The surface this binder covers is a mostly helical patch where leucines and an isoleucine lie among polar and charged side chains. It belongs to the insertion element IS150 protein InsJ-like helix-turn-helix domain-containing protein from Paenibacillus.

Target sequence: MTRFSTNEKIQAVMRYKKGSDSLKTIAKSIGVHHSVFSNWISQYEHHGEEAFKKGYTSYPAQIKLDVLNYMNEFGTSARETAAIFNIASHSTILSWQRSLELHGIDALRP

Starting minibinder, 65 residues: SAEEELYQYIQLFQIIFRLYLKARRRAAASDGGDGEEAEAKIRRYSAILRKIASQILELIRAIQQ

Predicted starting complex, target first:
Amino acid sequence: MTRFSTNEKIQAVMRYKKGSDSLKTIAKSIGVHHSVFSNWISQYEHHGEEAFKKGYTSYPAQIKLDVLNYMNEFGTSARETAAIFNIASHSTILSWQRSLELHGIDALRP
Amino acid sequence: SAEEELYQYIQLFQIIFRLYLKARRRAAASDGGDGEEAEAKIRRYSAILRKIASQILELIRAIQQ
Repeated sequence: MTRFSTNEKIQAVMRYKKGSDSLKTIAKSIGVHHSVFSNWISQYEHHGEEAFKKGYTSYPAQIKLDVLNYMNEFGTSARETAAIFNIASHSTILSWQRSLELHGIDALRP
Repeated sequence: SAEEELYQYIQLFQIIFRLYLKARRRAAASDGGDGEEAEAKIRRYSAILRKIASQILELIRAIQQ
């Protein structure tokens, strides 16, 4: 199980905003997939530090697509994929997959 | 933007297409019972793929305007 604290996420975003390191470099250095880190940056830009408080959960369509595409491409299980993308529960990925099968692209919108 | 949306629909198409191919493989290997469920999935995914393809074409047209 991999999880990042609010402060760790803020520090990573501030490192990116400082401009000395690329998005992919920072994501790799902290052990998170670059699409997840990109989402942290976006969430911080829209919501500030509030985005990272406990109880706040938002997965934009791009993150859902990246997660599902990775799982299909590499054949990883939902549990493996959740660990790779630092998603708290693999059931979240399974719910996205079920919703996609029923509703197409509309299922991935927040 | 239209370009971002186009990329997202292409990614979705790729995901559904792989599910479609998996359903086709299961239908081809089936001895009966699983074949009906696999055929239902093939029909469902085909419909979704057509809808996504239509959206992709509309977005391409919009970008080229």

All structures and outcomes here are computed, not measured, with each swap's effect inferred from a predicted interface. Each mutant is built on the running best, initially the starting design. Residues belong to the binder unless marked as the target's.

Is Arg18Gln, in helix 1, deleterious to binding of the target? The starting design has no reliable placement, so its residues have no known partners.

Prediction: No, it is neutral. The mutant also lacks a clear placement and is not kept.

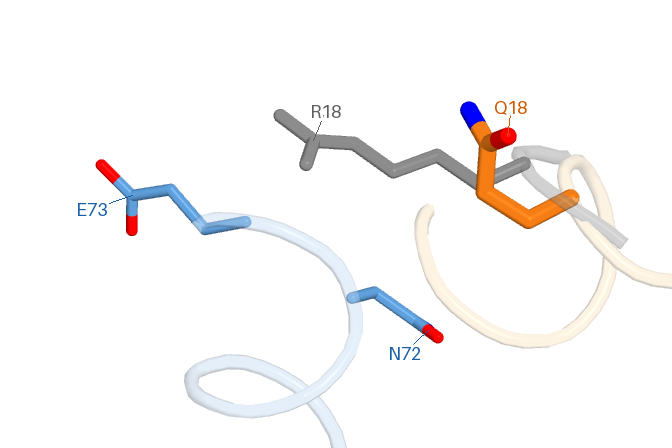
Arg18Gln, with the old side chain in gray, the new one in orange, and target Asn72 and Glu73 in blue. The close-ups each come from a single predicted structure, whose polar contacts are dashed; the text counts only contacts that most of the models share.

Is it true that Gln11Val and Arg18Tyr in helix 1, with Tyr45Arg in helix 2, would leave binding unaffected?

Prediction: No, binding would drop. There are no dependable contacts to explain why.

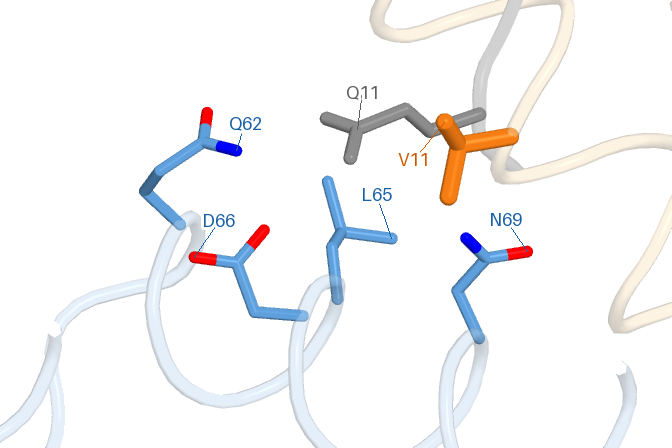
Gln11Val with target Gln62, Leu65, Asp66 and Asn69.

Would Gln11Arg, which replaces a neutral amide with a longer, positive side chain, outcompete the running best?

Prediction: No, plausibly it would lose. Its placement is uncertain, leaving the cause open.

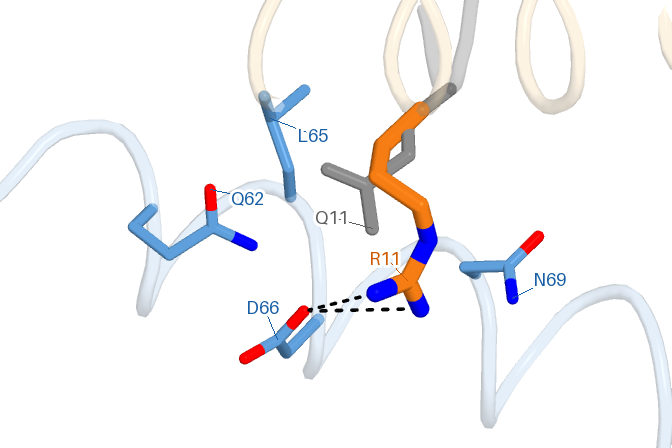
Gln11Arg with target Gln62, Leu65, Asp66 and Asn69.

How does a mutant with Glu5Leu, Tyr7Phe and Tyr9Arg, all early in helix 1, bind compared with the running best?

Prediction: It binds more weakly. No trustworthy interface emerges, and no single swap can be blamed.

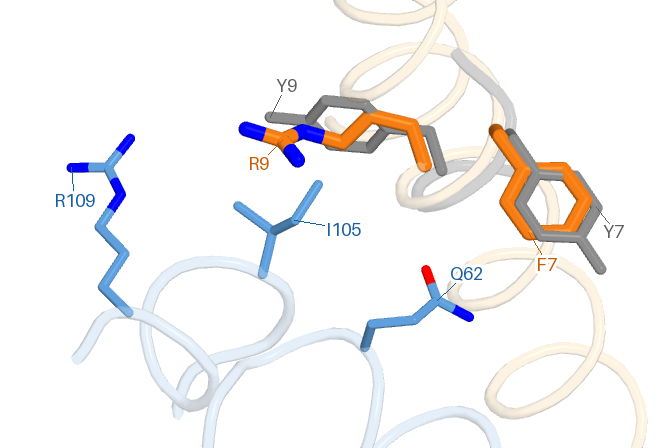
Tyr9Arg and Tyr7Phe with target Gln62, Ile105 and Arg109.

What is the impact on binding strength of Tyr7Ser, which trades an aromatic ring for a small polar side chain?

Prediction: Binding strength is essentially unaffected. Contacts remain unresolved, and the starting design stays.

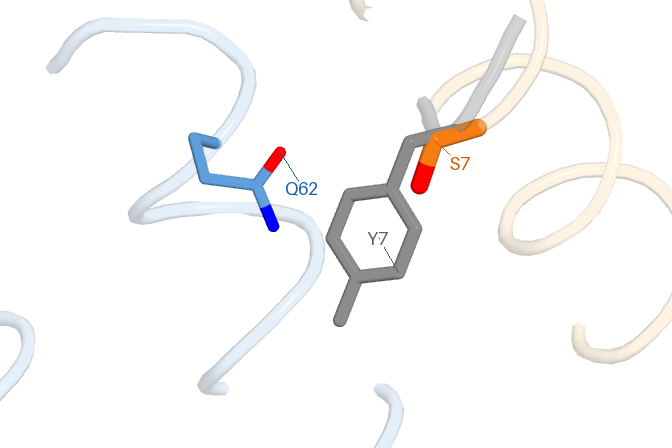
Tyr7Ser with target Gln62.

Up, down, or flat: how do Leu12Ala, Gln14Lys and Ile15Tyr, midway along helix 1, affect binding?

Prediction: Up, and this mutant becomes the running best. The binder now has a defined placement: Ala12 rests against target Ile105, and Lys14 against target Asn69. Tyr15 lies among target Leu68, Asn72, Gln97 and Leu100, hydrogen bonding to that glutamine. A ring with a polar tip probably suits this mixed surface, though the swaps share the credit.

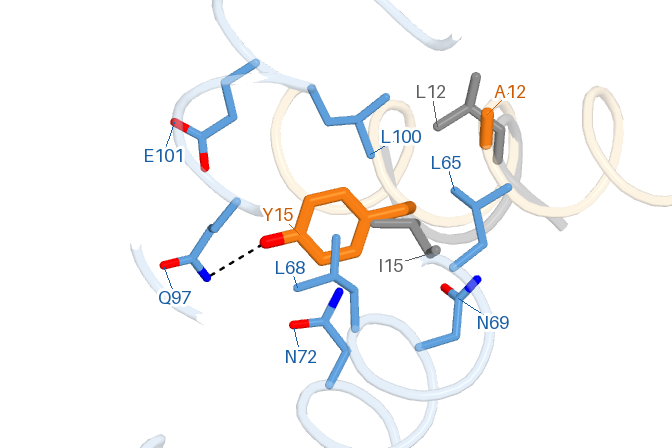
Ile15Tyr and Leu12Ala with target residues including Leu68, Asn72, Gln97 and Leu100.

Is Tyr45Asn deleterious to binding? In helix 2, Tyr45 only grazes target Glu101.

Prediction: No, it is neutral, and is not kept. Asn45 has no lasting partner, suggesting a peripheral position. Elsewhere, Glu5 gains a salt bridge to target Arg109 and Tyr15 meets target Glu101, without net benefit.

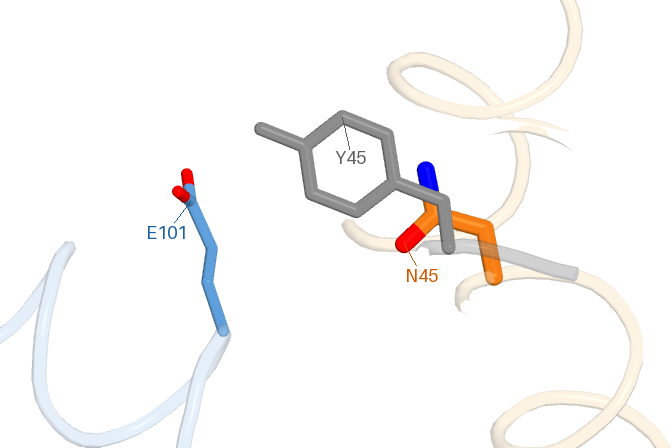
Tyr45Asn with target Glu101.

Is it true that Lys14Asp, Arg44Tyr and Tyr45Gln would leave binding unaffected? Lys14 contacts target Asn69, while Arg44 brushes target Glu101 and Leu102, and Tyr45 skims the same glutamate.

Prediction: No, binding would drop. The placement becomes uncertain. Removing positive charges and adding a negative one may be unfavorable near the target's acidic residues.

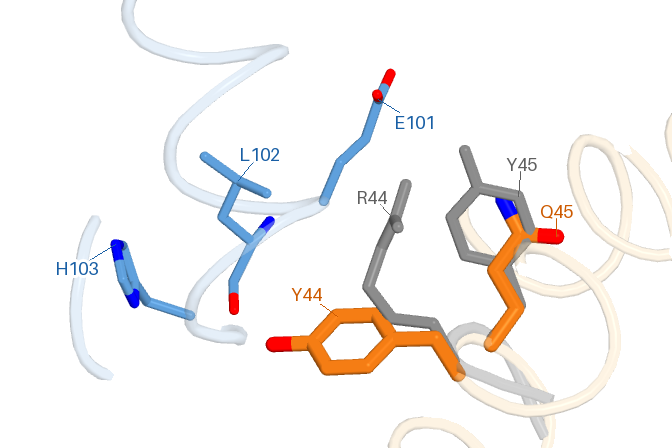
Arg44Tyr and Tyr45Gln, laid onto the earlier design's pose, with target Glu101, Leu102 and His103.

Would a mutant with Tyr7Leu, Gln11Asn and Ala12Ser outcompete the running best? Tyr7 touches target Gln62 and hydrogen bonds to target Asp66. Gln11 lies against target Leu65 and hydrogen bonds to target Asn69, while Ala12 meets target Ile105.

Prediction: No, plausibly it would lose by a wide margin. No reliable placement remains. Losing the tyrosine hydroxyl, shortening the amide's reach and putting a polar group beside isoleucine could each contribute.

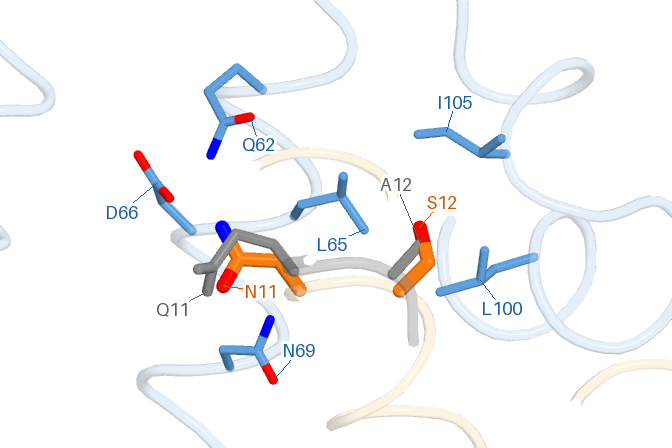
Gln11Asn and Ala12Ser with target residues including Leu65, Asn69 and Ile105.

How does the Ile16Phe mutant bind compared with the running best? Ile16, in helix 1, leans on target Leu100.

Prediction: It binds much more tightly and becomes the running best. Phe16 spans target Leu100 and Glu101, and new contacts join Gln8 to target Ala61, Tyr15 to target Glu101, and Arg18 to target Glu73. The broad ring probably covers the leucine and the glutamate's hydrocarbon stem, seating the helix better.

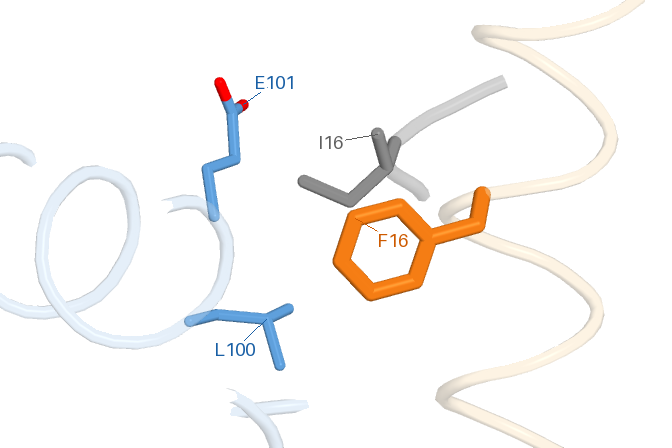
Ile16Phe with target Leu100 and Glu101.

What is the impact on binding strength of Phe16Met, which replaces the ring lying across target Leu100 and Glu101?

Prediction: Binding strength decreases sharply. Met16 reaches the same partners and Ala12 picks up target Ile105, but Tyr15 loses its packing and hydrogen bond with target Glu101, and Gln8 leaves target Ala61. With isoleucine also inferior here, a flat, rigid ring seems to matter beyond hydrophobicity alone.

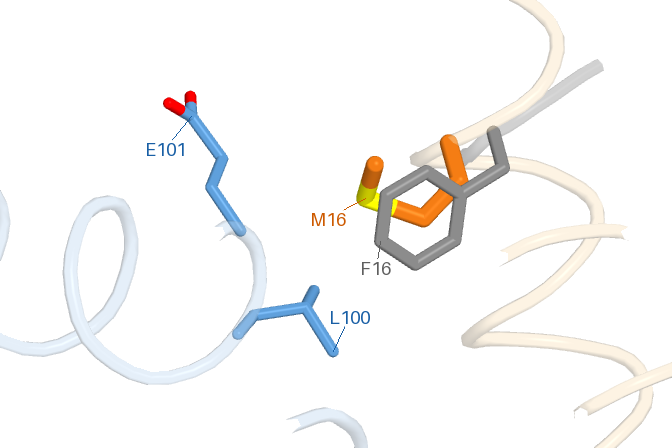
Phe16Met with target Leu100 and Glu101.

Up, down, or flat: how does Gln8Ile affect binding? Gln8, in helix 1, touches target Ala61, Gln62 and Leu65, and hydrogen bonds to target Gln62 and Arg109.

Prediction: Up, and the swap is carried forward. Ile8 sits against target Gln62 and Leu65 without those bonds. Tyr7 gains packing with target Asp66 and Ala12 with target Ile105, while Tyr15 gives up target Asn72 and its bond to target Gln97. Covering leucine with a nonpolar group may be worth more than hydrogen bonds that water could also supply.

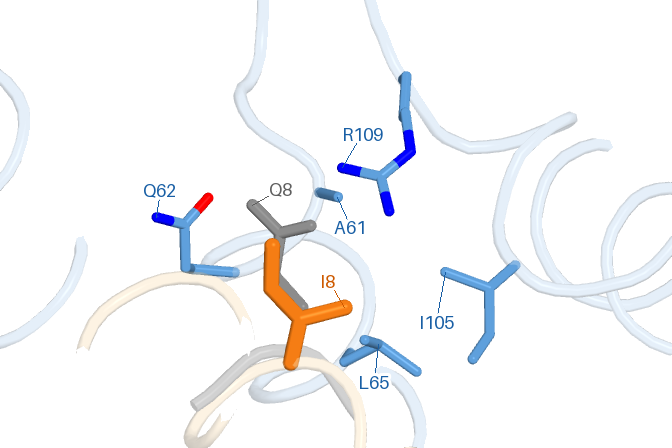
Gln8Ile with target Ala61, Gln62, Leu65, Ile105 and Arg109.

Are Ala12Arg, Tyr15Trp and Leu19Val together deleterious to binding? Ala12 meets target Ile105, and Tyr15 lies against target Leu68, Leu100 and Glu101. Tyr15 also hydrogen bonds to that glutamate, which Leu19 touches.

Prediction: Yes, strongly deleterious. The binder no longer settles clearly on the target. Bulkier residues at 12 and 15 may crowd the interface, though the swaps' effects cannot be separated.

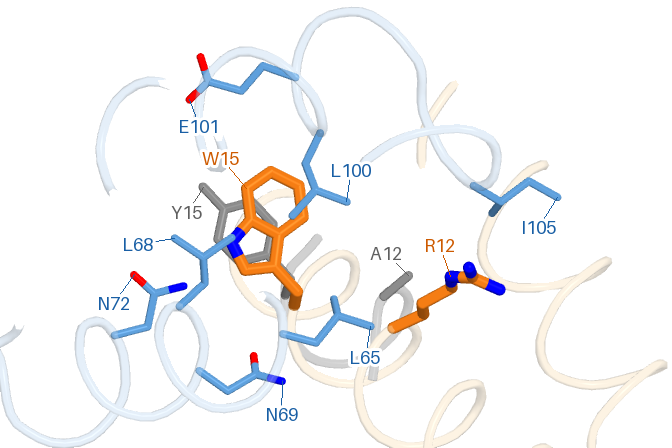
Tyr15Trp and Ala12Arg with target residues including Leu68, Leu100, Glu101 and Ile105.

Is it true that Tyr15Ala alone, removing the ring beside target Leu68, Leu100 and Glu101, would leave binding unaffected?

Prediction: No, binding would drop steeply. Ala15 only skims target Leu65, Asn69 and Leu100. Ala12 and Phe16 find new contacts, but Glu5, Ile8 and Tyr9 lose old ones, suggesting that Tyr15 both fills space and holds the helix in position.

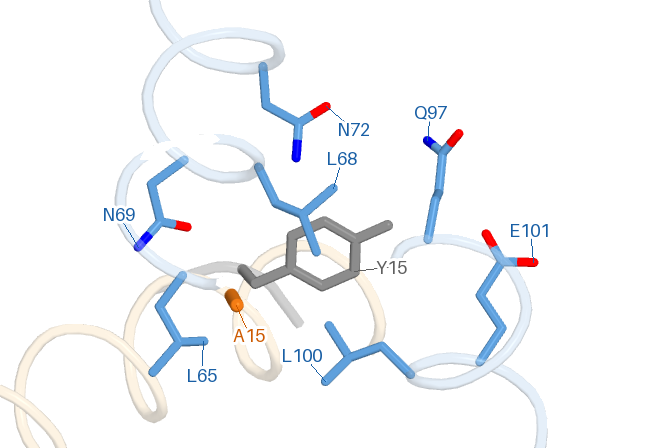
Tyr15Ala with target residues including Leu65, Leu68, Asn69, Leu100 and Glu101.

Would Glu5Ala outcompete the running best? Near the start of helix 1, Glu5 forms a salt bridge with target Arg109.

Prediction: No, plausibly it would lose. Ala5 has no stable partner, and Tyr7, Ile8 and Ala12 shed contacts, despite gains such as a hydrogen bond from Tyr45 to target Glu101. The charge pair probably tethers this end of the helix.

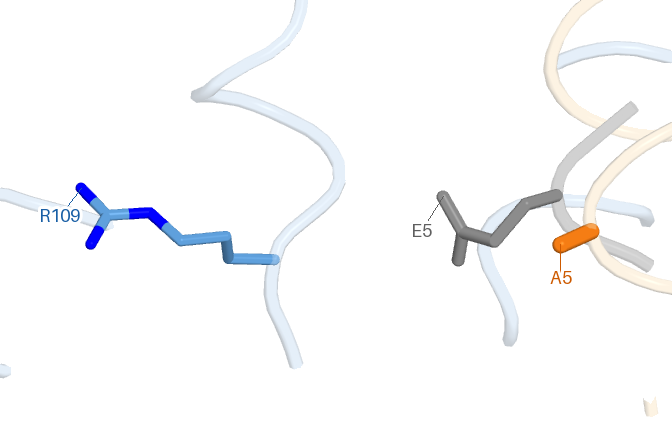
Glu5Ala with target Arg109.

How does the Glu4Ser mutant bind compared with the running best? Glu4 makes only glancing contact with target Gln62.

Prediction: It binds about as well, and is not kept. Ser4 holds no contact, so this position, unlike its neighbor, appears to have little need for a charge.

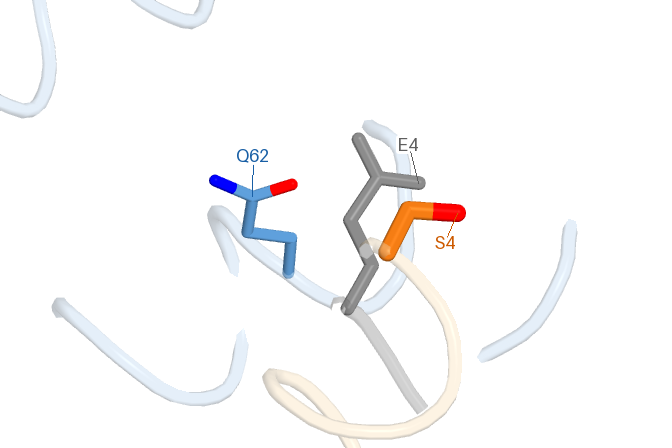
Glu4Ser with target Gln62.

What is the impact of Gln11Ser on binding strength? Gln11 touches target Leu65 and hydrogen bonds to target Asn69 through both side chain and backbone.

Prediction: Binding strength is essentially unaffected, so Gln11 stays. Ser11 keeps the leucine contact and backbone bond, while its hydroxyl bonds to target Gln62, as does the Ile8 backbone. These gains may offset the lost side-chain bond and Tyr7's separation from target Asp66.

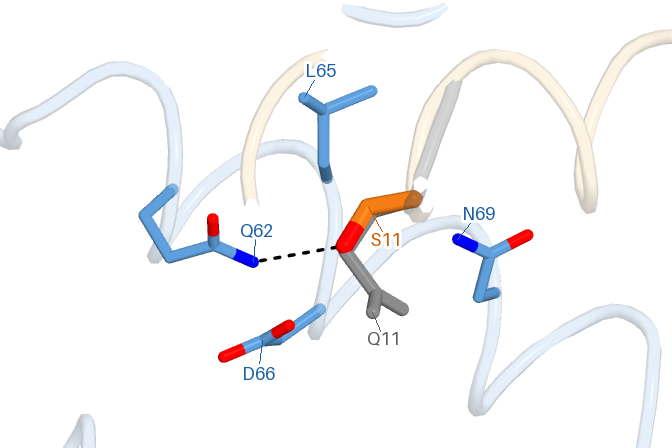
Gln11Ser with target Gln62, Leu65, Asp66 and Asn69.

Up, down, or flat: how do Tyr9Val, Lys14Tyr and Arg44Ile affect binding? Tyr9 touches target Ile105, Lys14 touches target Asn69, and Arg44 hydrogen bonds to the backbone of target Glu101.

Prediction: Far down. Val9 and Tyr14 keep those partners, but Ile44 loses contact. Despite new contacts from Ala12, Phe16 and Arg18, Tyr15 loses its bond to target Glu101, and Tyr7 and Ile8 lose some packing. Lost positive charge may again contribute, though no swap is isolated.

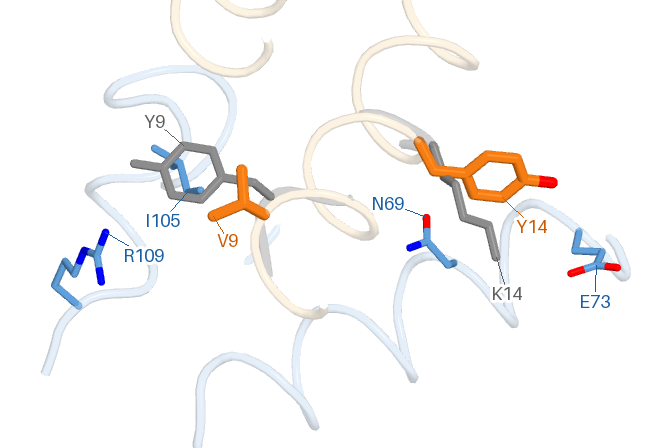
Lys14Tyr and Tyr9Val with target Asn69, Glu73, Ile105 and Arg109.

The overall best design carries Gln8Ile, Leu12Ala, Gln14Lys, Ile15Tyr and Ile16Phe. It has a confidently modelled interface and is predicted to bind far better than the start.

Final sequence: SAEEELYIYIQAFKYFFRLYLKARRRAAASDGGDGEEAEAKIRRYSAILRKIASQILELIRAIQQ

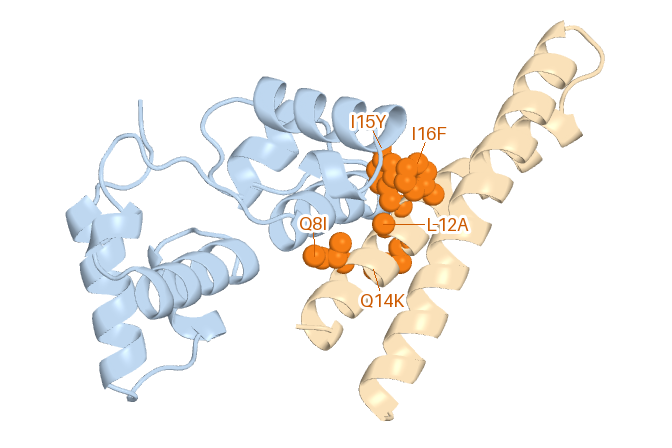
The final complex, with the target in pale blue, the binder in pale orange, and side chains that differ from the start as orange spheres.

The predictions favor an interface carried by helix 1, with tyrosine at 15 and phenylalanine at 16 together covering target Leu68, Leu100 and Glu101. They also favor nonpolar isoleucine at 8 against target Leu65, and glutamate at 5 opposite target Arg109. Position 11 accepts glutamine or serine, while positions 4 and 45 tolerate the smaller polar residues tried alone.

With less certainty, because the evidence comes from combined swaps, they favor a small alanine at 12, tyrosines at 7 and 9, and positive residues at 14 and 44. They argue against removing the ring at 15 or 16, breaking the Glu5 salt bridge and, more tentatively, adding bulk at 12 and 15.